Client: A methionine on a target helix sits at the heart of this site, in a Nitrosomonadales cAMP-binding domain of CRP or a cAMP-dependent protein kinase regulatory subunit.

The target is: MLPSHSPKQNRILAALPLEDYGRLFPYLELTSMPLGQTIYEPDSSITHVYFPTTSTVVPLYGVENGSSVQLSIIGNEGLTGISSLLGGDSTPSGVVVQCAGSGYRVKVNTLKKEFDSGGKLQHLVLRFTQALMTQTAQNAVCNRHHNIEQQLCRFLLMSQDRLSSDEMQMTHEQIAIMLGVRRESVTQAALKLQMIGAIQYSRGHITVVDREELENTVCECYTVVNNEYDRLLWNEPASDPAGNPAKPETSEELWPVT

The starting nanobody is: QVQLVETGGGLVQAGGSLRLSCAASGSTSNIVGMGWFRQAPGKEREFVATINTRSGTTYYADSVKGRFTISRDNGKNMVYLQMHSLKPEDTAIYYCAALARSTSSGYLAIDYWGQGTQVTVSS

Backbone model:
């Protein structure tokens, strides 16, 4: 009822120095992101960039026969609408909400001004973009070469990492699209994961109840992607071997929480 | 090879109790989960309860929560299903199943099923 919500529940926004965050904060708009909402239509102009907080979104690539494919997931670790910052006004993929929740949005022109200044926002967005490219490529490899149980574990772990809840409102059809498999195959894999106590699955809901068991079952693809996000975004580069301190110019160091 | 043998089925009046047992024998080292499924006449096989053989974590179908308890013997390949407050809707063949992990790949498969034991709950 009174959920605590803040733009800093998005990890990109949270990583901004206080001064940079302060310039953006007045323009960040809390928005509800219900399941299945279209964030962007294919080939339409992008007017807002979205920073998920408790939701996840997926790019949706359609083909002529009316089916579509999803190869990546974006949650609180990132943003969508990046093409508007990188030089495109639109994208051939649509973007839809996969897991319902909330996020913050901002007008492209406002965010692009901050991005073009070459500061911390630009560095974070470009590093996120590199990590997202790795996720997309690795997921395509996984979907082709690994069994359904491994793919489902990867999907669930990546989703859980991006959500504040162990419960996900997702249908078998949505998971099947993300994995590139038939709905029946998702149902069979979920049954096996339930049998070992890793998840509890019922119509439209899946709950992770033993994350360690998912980690014991997943293929290497989860770790490859997770390590790339950590390397690019969340792990500070090591200090020089000679002990030279990194230049500490973030405003967060002036207001430590611990 | 792994064999699963269920025991403990039978006829019971509504509101009664039964305890099912499942013994796993043979090459059991790769078993990571065991559980119970049931199939009523004319219906699809459905999940009842499962237990992870390493961690002991348990999970139940909504239809049996609070009435059924799955457990296992410490250090043995025995799994039990304690059923209380039985209803006519619980009438089914109850199957023990074991889920094995392939060696280095980590793939899961339900490789082993018991022959089933009949539970009949009279009104």
């Amino acid at each position: 009822m009174l959920p605590s919500h803040s733009p800093k529940q998005n990890r990109i926004l949270a990583a901004l120095p206080l001064e940079d965050y302060g310039r953006l904060f007045p323009y960040l708009e809390l928005t509800s992101m219900p399941l299945g909402q279209t964030i962007y239509e294919p080939d339409s102009s992008i007017t807002h960039v979205y920073f998920p907080t408790t939701s996840t979104v997926v790019p949706l690539y359609g083909v002529e026969n009316g089916s579509s494919v999803q190869l990546s997931i974006i949650g609180n670790e990132g943003l969508t609408g990046i093409s508007s910052l990188l030089g495109g006004d639109s994208t051939p993929s649509g973007v839809v909400v996969q897991c319902a929740g909330s996020g913050y949005r901002v007008k492209v022109n406002t965010l692009k001004k901050e991005f073009d200044s070459g500061g911390k926002l630009q560095h974070l967005v470009l590093r996120f973009t590199q990590a997202l490219m790795t996720q997309t490529a690795q997921n395509a490899v996984c979907n082709r070469h690994h069994n359904i149980e491994q793919q489902l574990c990867r999907f669930l772990l990546m989703s859980q990492d991006r959500l504040s809840s162990d419960e996900m409102q997702m249908t078998h059809e949505q998971i099947a699209i993300m994995l590139g498999v038939r709905r029946e195959s998702v149902t069979q894999a979920a049954l096996k994961l339930q049998m070992i106590g890793a998840i509890q699955y019922s119509r439209g809901h899946i709950t992770v109840v033993d994350r360690e068991e998912l980690e014991n079952t997943v293929c290497e693809c989860y770790t490859v992607v997770n390590n790339e996000y950590d390397r690019l975004l969340w792990n500070e580069p090591a200090s020089d071997p000679a002990g030279n301190p990194a230049k500490p110019e973030t405003s967060e160091e002036l207001w430590p929480v611990t | 090879q792994v064999q699963l043998v269920e025991t403990g089925g039978g006829l019971v009046q509504a509101g009664g109790s039964l305890r099912l047992s499942c013994a796993a024998s043979g090459s059991t080292s790769n078993i990571v989960g065991m559980g119970w499924f049931r199939q009523a006449p004319g219906k699809e096989r459905e999940f009842v309860a499962t237990i992870n053989t390493r961690s002991g974590t348990t999970y139940y179908a909504d239809s049996v929560k609070g009435r059924f308890t799955i457990s296992r013997d410490n250090g043995k390949n025995m799994v039990y299903l304690q059923m209380h407050s039985l209803k006519p809707e619980d009438t089914a063949i109850y199957y023990c199943a074991a889920l094995a992990r392939s060696t280095s790949s980590g793939y899961l498969a339900i490789d082993y099923w018991g022959q089933g034991t009949q539970v009949t709950v009279s009104s």

Consultant: That is M195, surrounded by the binder's F37, T50, L99 and I110. All structures and outcomes here are computed predictions, not measurements. Numbering is sequential along each chain; residues mentioned above 123 are the target's, the rest the binder's. Each design modifies the template, the best so far.

Client: What about T57I+Y59T+L99V?

Consultant: In CDR2, T57 grazes D210 and Y59 rests on G197; CDR3's L99 contacts K192, M195 and I196. The design is predicted to strengthen binding and becomes the template. I57 now lies against D210, perhaps offsetting the reduced packing of T59 and V99.

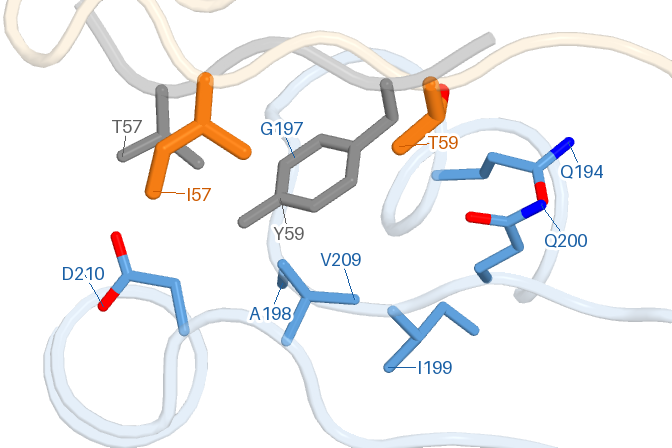
Y59T and T57I appear near G197 and D210, with old side chains gray, new ones orange and target residues blue. Dashes in these pictures mark polar contacts in a single prediction; only those that persist from model to model count as bonds in the text.

Client: And M34Y+A97Y+V99F?

Consultant: M34 and A97 skim M195, while V99 touches it and I196. This is computed to be unfavorable. No reliable pose emerges; three added rings may crowd the methionine.

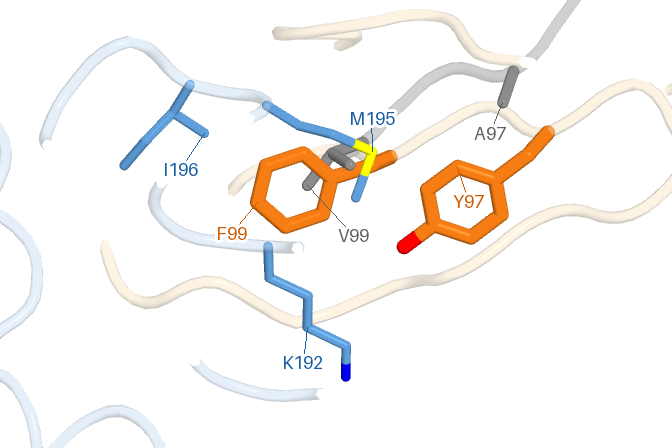
V99F and A97Y are shown with target K192, M195 and I196.

Client: How does R54G+G106A+D111E fare?

Consultant: R54 forms a salt bridge with E213, G106 has no steady partner, and D111 brushes K192. The swaps are predicted to be neutral, so the template stays. G54 loses the bridge, which seems dispensable, and E111 makes only glancing contacts.

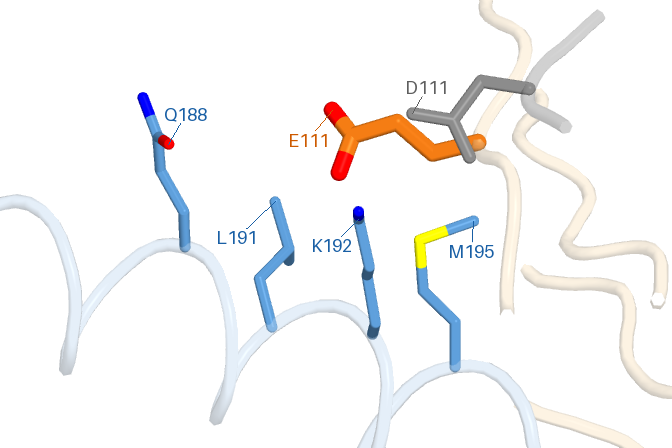
D111E is shown with target Q188, L191, K192 and M195.

Client: What of I57L+R101Q+D111K?

Consultant: I57 meets D210 and D111 grazes K192; CDR3's R101 pairs with E213 and hydrogen-bonds to N216 and T217. This is a poorer predicted binder, without a dependable pose. Losing arginine's charge or placing lysine near K192 could be responsible.

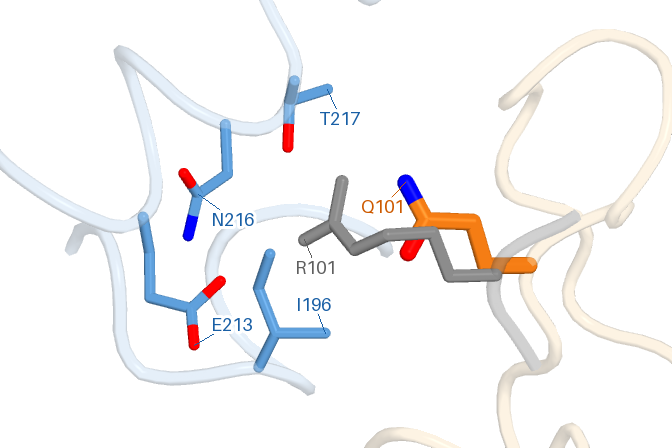
R101Q appears with target E213, N216 and T217.

Client: And N52G+R54D+A98S?

Consultant: CDR2's N52 hydrogen-bonds to I196's backbone and E213, R54 pairs with E213, and A98 skims M195. The set is predicted to be neutral and is not kept. Those bonds disappear, but new packing by I57 and T59 may compensate.

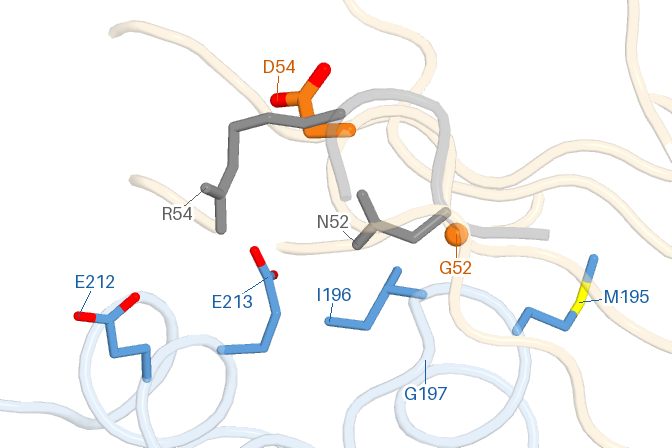
N52G and R54D appear with target I196 and E213.

Client: What does V32A+I57K+S105T do?

Consultant: CDR1's V32 leans on I196 and I57 on D210, while S105 has no stable contact. The design is computed to be strongly favorable and becomes the template. K57 forms a salt bridge with D210, A32 eases off I196, and A109's backbone hydrogen-bonds to K192. Giving an acid a positive partner instead of a hydrocarbon plausibly helps, though no swap is isolated.

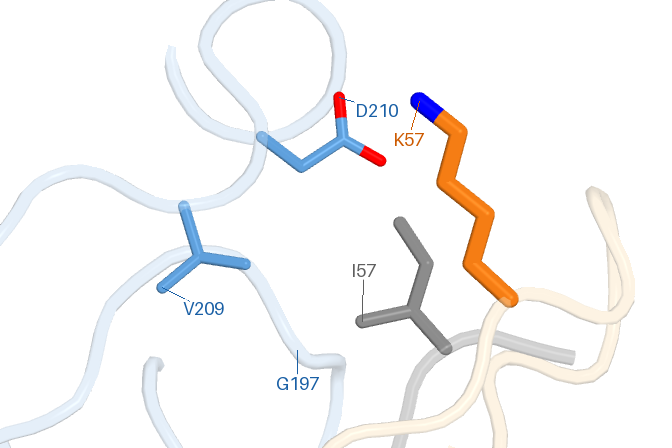
I57K is shown with target G197, V209 and D210.

Client: How about S55F+A109G?

Consultant: S55 lacks a steady partner; A109 makes that backbone bond to K192. The pair is predicted to be highly deleterious. With no trustworthy pose, contacts cannot explain it, though glycine may loosen CDR3.

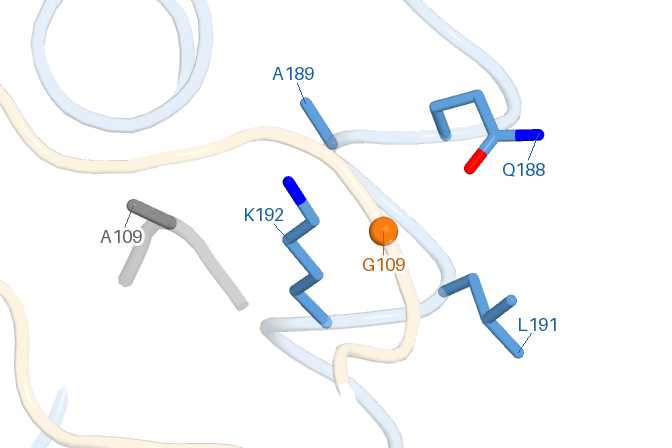
A109G is overlaid on the template's pose near target L191 and K192.

Client: And N52R+V99A+D111T?

Consultant: N52 bonds to I196 and E213, V99 sits against K192 and M195, and D111 brushes K192. These swaps are predicted to weaken binding greatly. Placement is uncertain; arginine may not fit, and alanine offers M195 less cover.

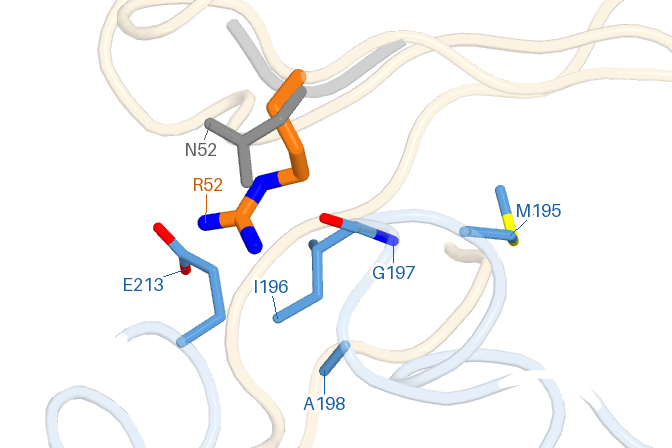
N52R is overlaid on the template's pose near target I196 and E213.

Client: What about N52D+R101A+L108V?

Consultant: N52 and R101 both engage E213, and CDR3's L108 nestles among K192, L193, I196 and T217. The result is a far poorer predicted binder, with no settled pose. Aspartate may repel E213 just as a positive charge is removed, and valine has less reach.

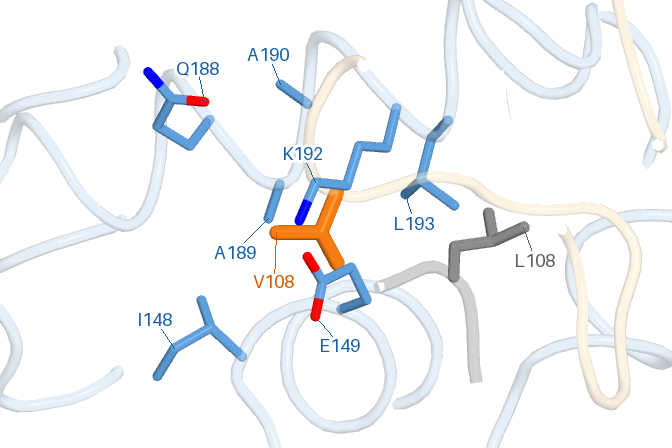
L108V is overlaid on the template's pose near target K192 and L193.

Client: And V99M+R101Y+L108N?

Consultant: V99 touches K192 and M195, R101 holds E213 and T217, and L108 occupies its niche by I196. This is computed to be unfavorable. M99 adds contact with I196, but Y101 and N108 scarcely reach the target, and those losses probably outweigh the gain.

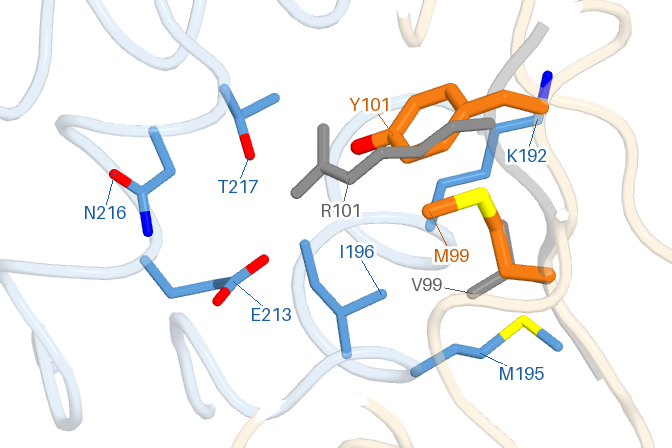
V99M and R101Y appear with target M195, I196, E213 and T217.

Client: How does N52R+K57N+Y107L fare?

Consultant: N52 bonds to I196 and E213, K57 pairs with D210, and Y107 lies against N147 and Q150. The combination is predicted to be severely deleterious. The pose is unresolved, but asparagine cannot keep the salt bridge, and R52 may again be too bulky.

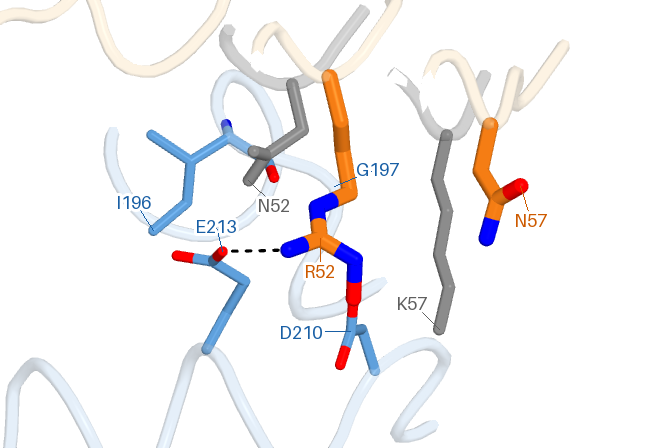
N52R and K57N appear with target I196, D210 and E213.

Client: What of T50G+V99N+L108F?

Consultant: T50 presses on M195 and hydrogen-bonds to its backbone, V99 also touches M195, and L108 meets I196. Binding is predicted to weaken sharply, and no credible pose results. Glycine and asparagine probably strip nonpolar cover from M195, while phenylalanine may overfill leucine's niche.

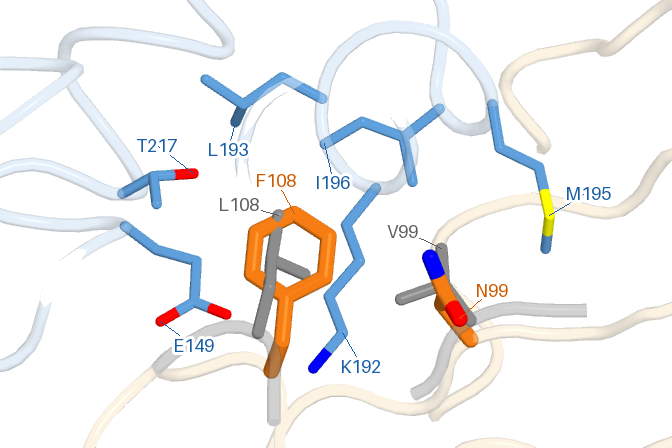
L108F and V99N appear with target K192, M195, I196 and T217.

Client: And A32S+T50S+S55I?

Consultant: A32 grazes I196, T50 grips M195, and S55 has no regular contact. This is computed to be very unfavorable. S50 still touches M195 but bonds to Q194's backbone instead, and R54 gains a bridge to D210. The contacts do not explain so large a drop.

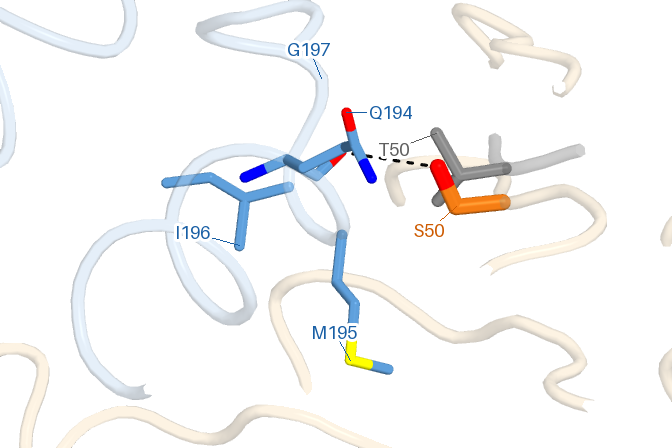
T50S is shown with target Q194 and M195.

Client: What does G33R+R101T+Y107S do?

Consultant: G33 skims M195 and I196, R101 engages E213 and T217, and Y107 covers N147 and Q150. It is a much poorer predicted binder, lacking a reliable pose. Arginine may clash where glycine fits, while the smaller CDR3 residues likely surrender contacts.

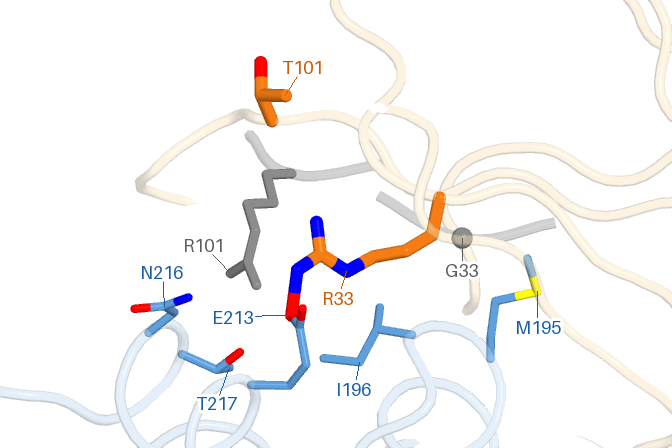
G33R and R101T appear with target M195, I196 and E213.

Client: How about T59Y+A109S?

Consultant: T59 lightly touches G197, Q200 and V209; A109's backbone bonds to K192. The pair is predicted to be beneficial and is kept. The restored Y59 spans G197 and V209 and hydrogen-bonds to D210. S109 loses the backbone bond and R101 its salt bridge, but D111 now pairs with K192. Tyrosine's reach may help, though either swap could contribute.

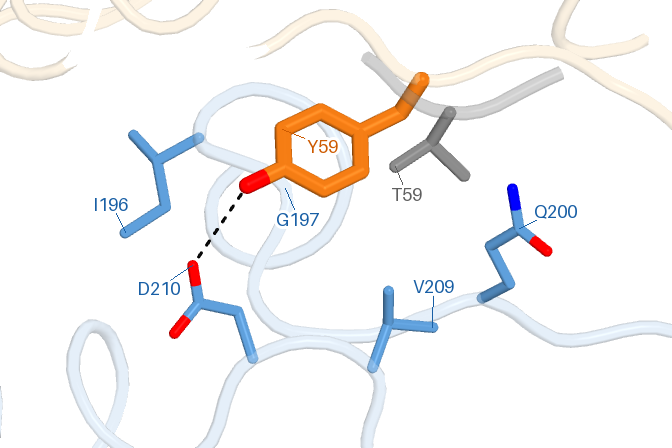
T59Y is shown with target G197, V209 and D210.

Client: Which design is best overall?

Consultant: That one, carrying V32A+T57K+L99V+S105T+A109S, is a far better predicted binder than the start: QVQLVETGGGLVQAGGSLRLSCAASGSTSNIAGMGWFRQAPGKEREFVATINTRSGKTYYADSVKGRFTISRDNGKNMVYLQMHSLKPEDTAIYYCAAVARSTSTGYLSIDYWGQGTQVTVSS

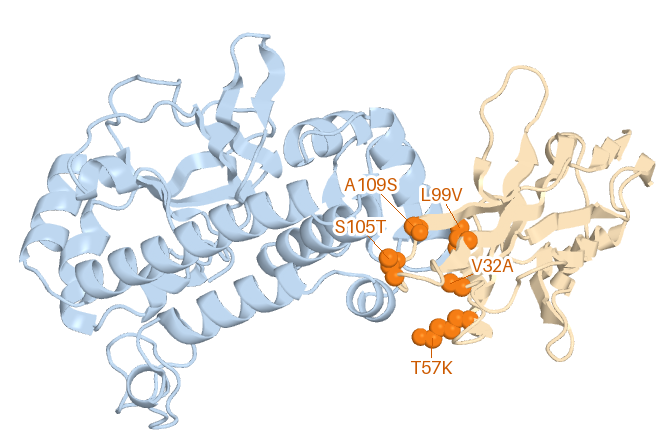
The whole complex shows the target pale blue, the binder pale orange and side chains differing from the start as orange spheres.

Client: So what does this target want?

Consultant: The predictions favor nonpolar cover for the helix bearing M195: F37, T50, A97 and V99 around the methionine, W113 on L191, and L108 against K192, I196 and T217. T50 and N52 supply compact hydrogen-bond donors to the target's backbone. Around this core, they favor complementary charges, K57 for D210 and D111 for K192, with tyrosines at 59 and 107. R54's bridge appears optional, and glycine at 52 is tolerated in one combination.

They disfavor bulky additions around M195, arginine or aspartate at 52, shrinking T50 and replacing L108. Every design replacing R101 also fares worse, although the best design lacks its salt bridge. Because the swaps come in groups, each of these preferences remains an inference.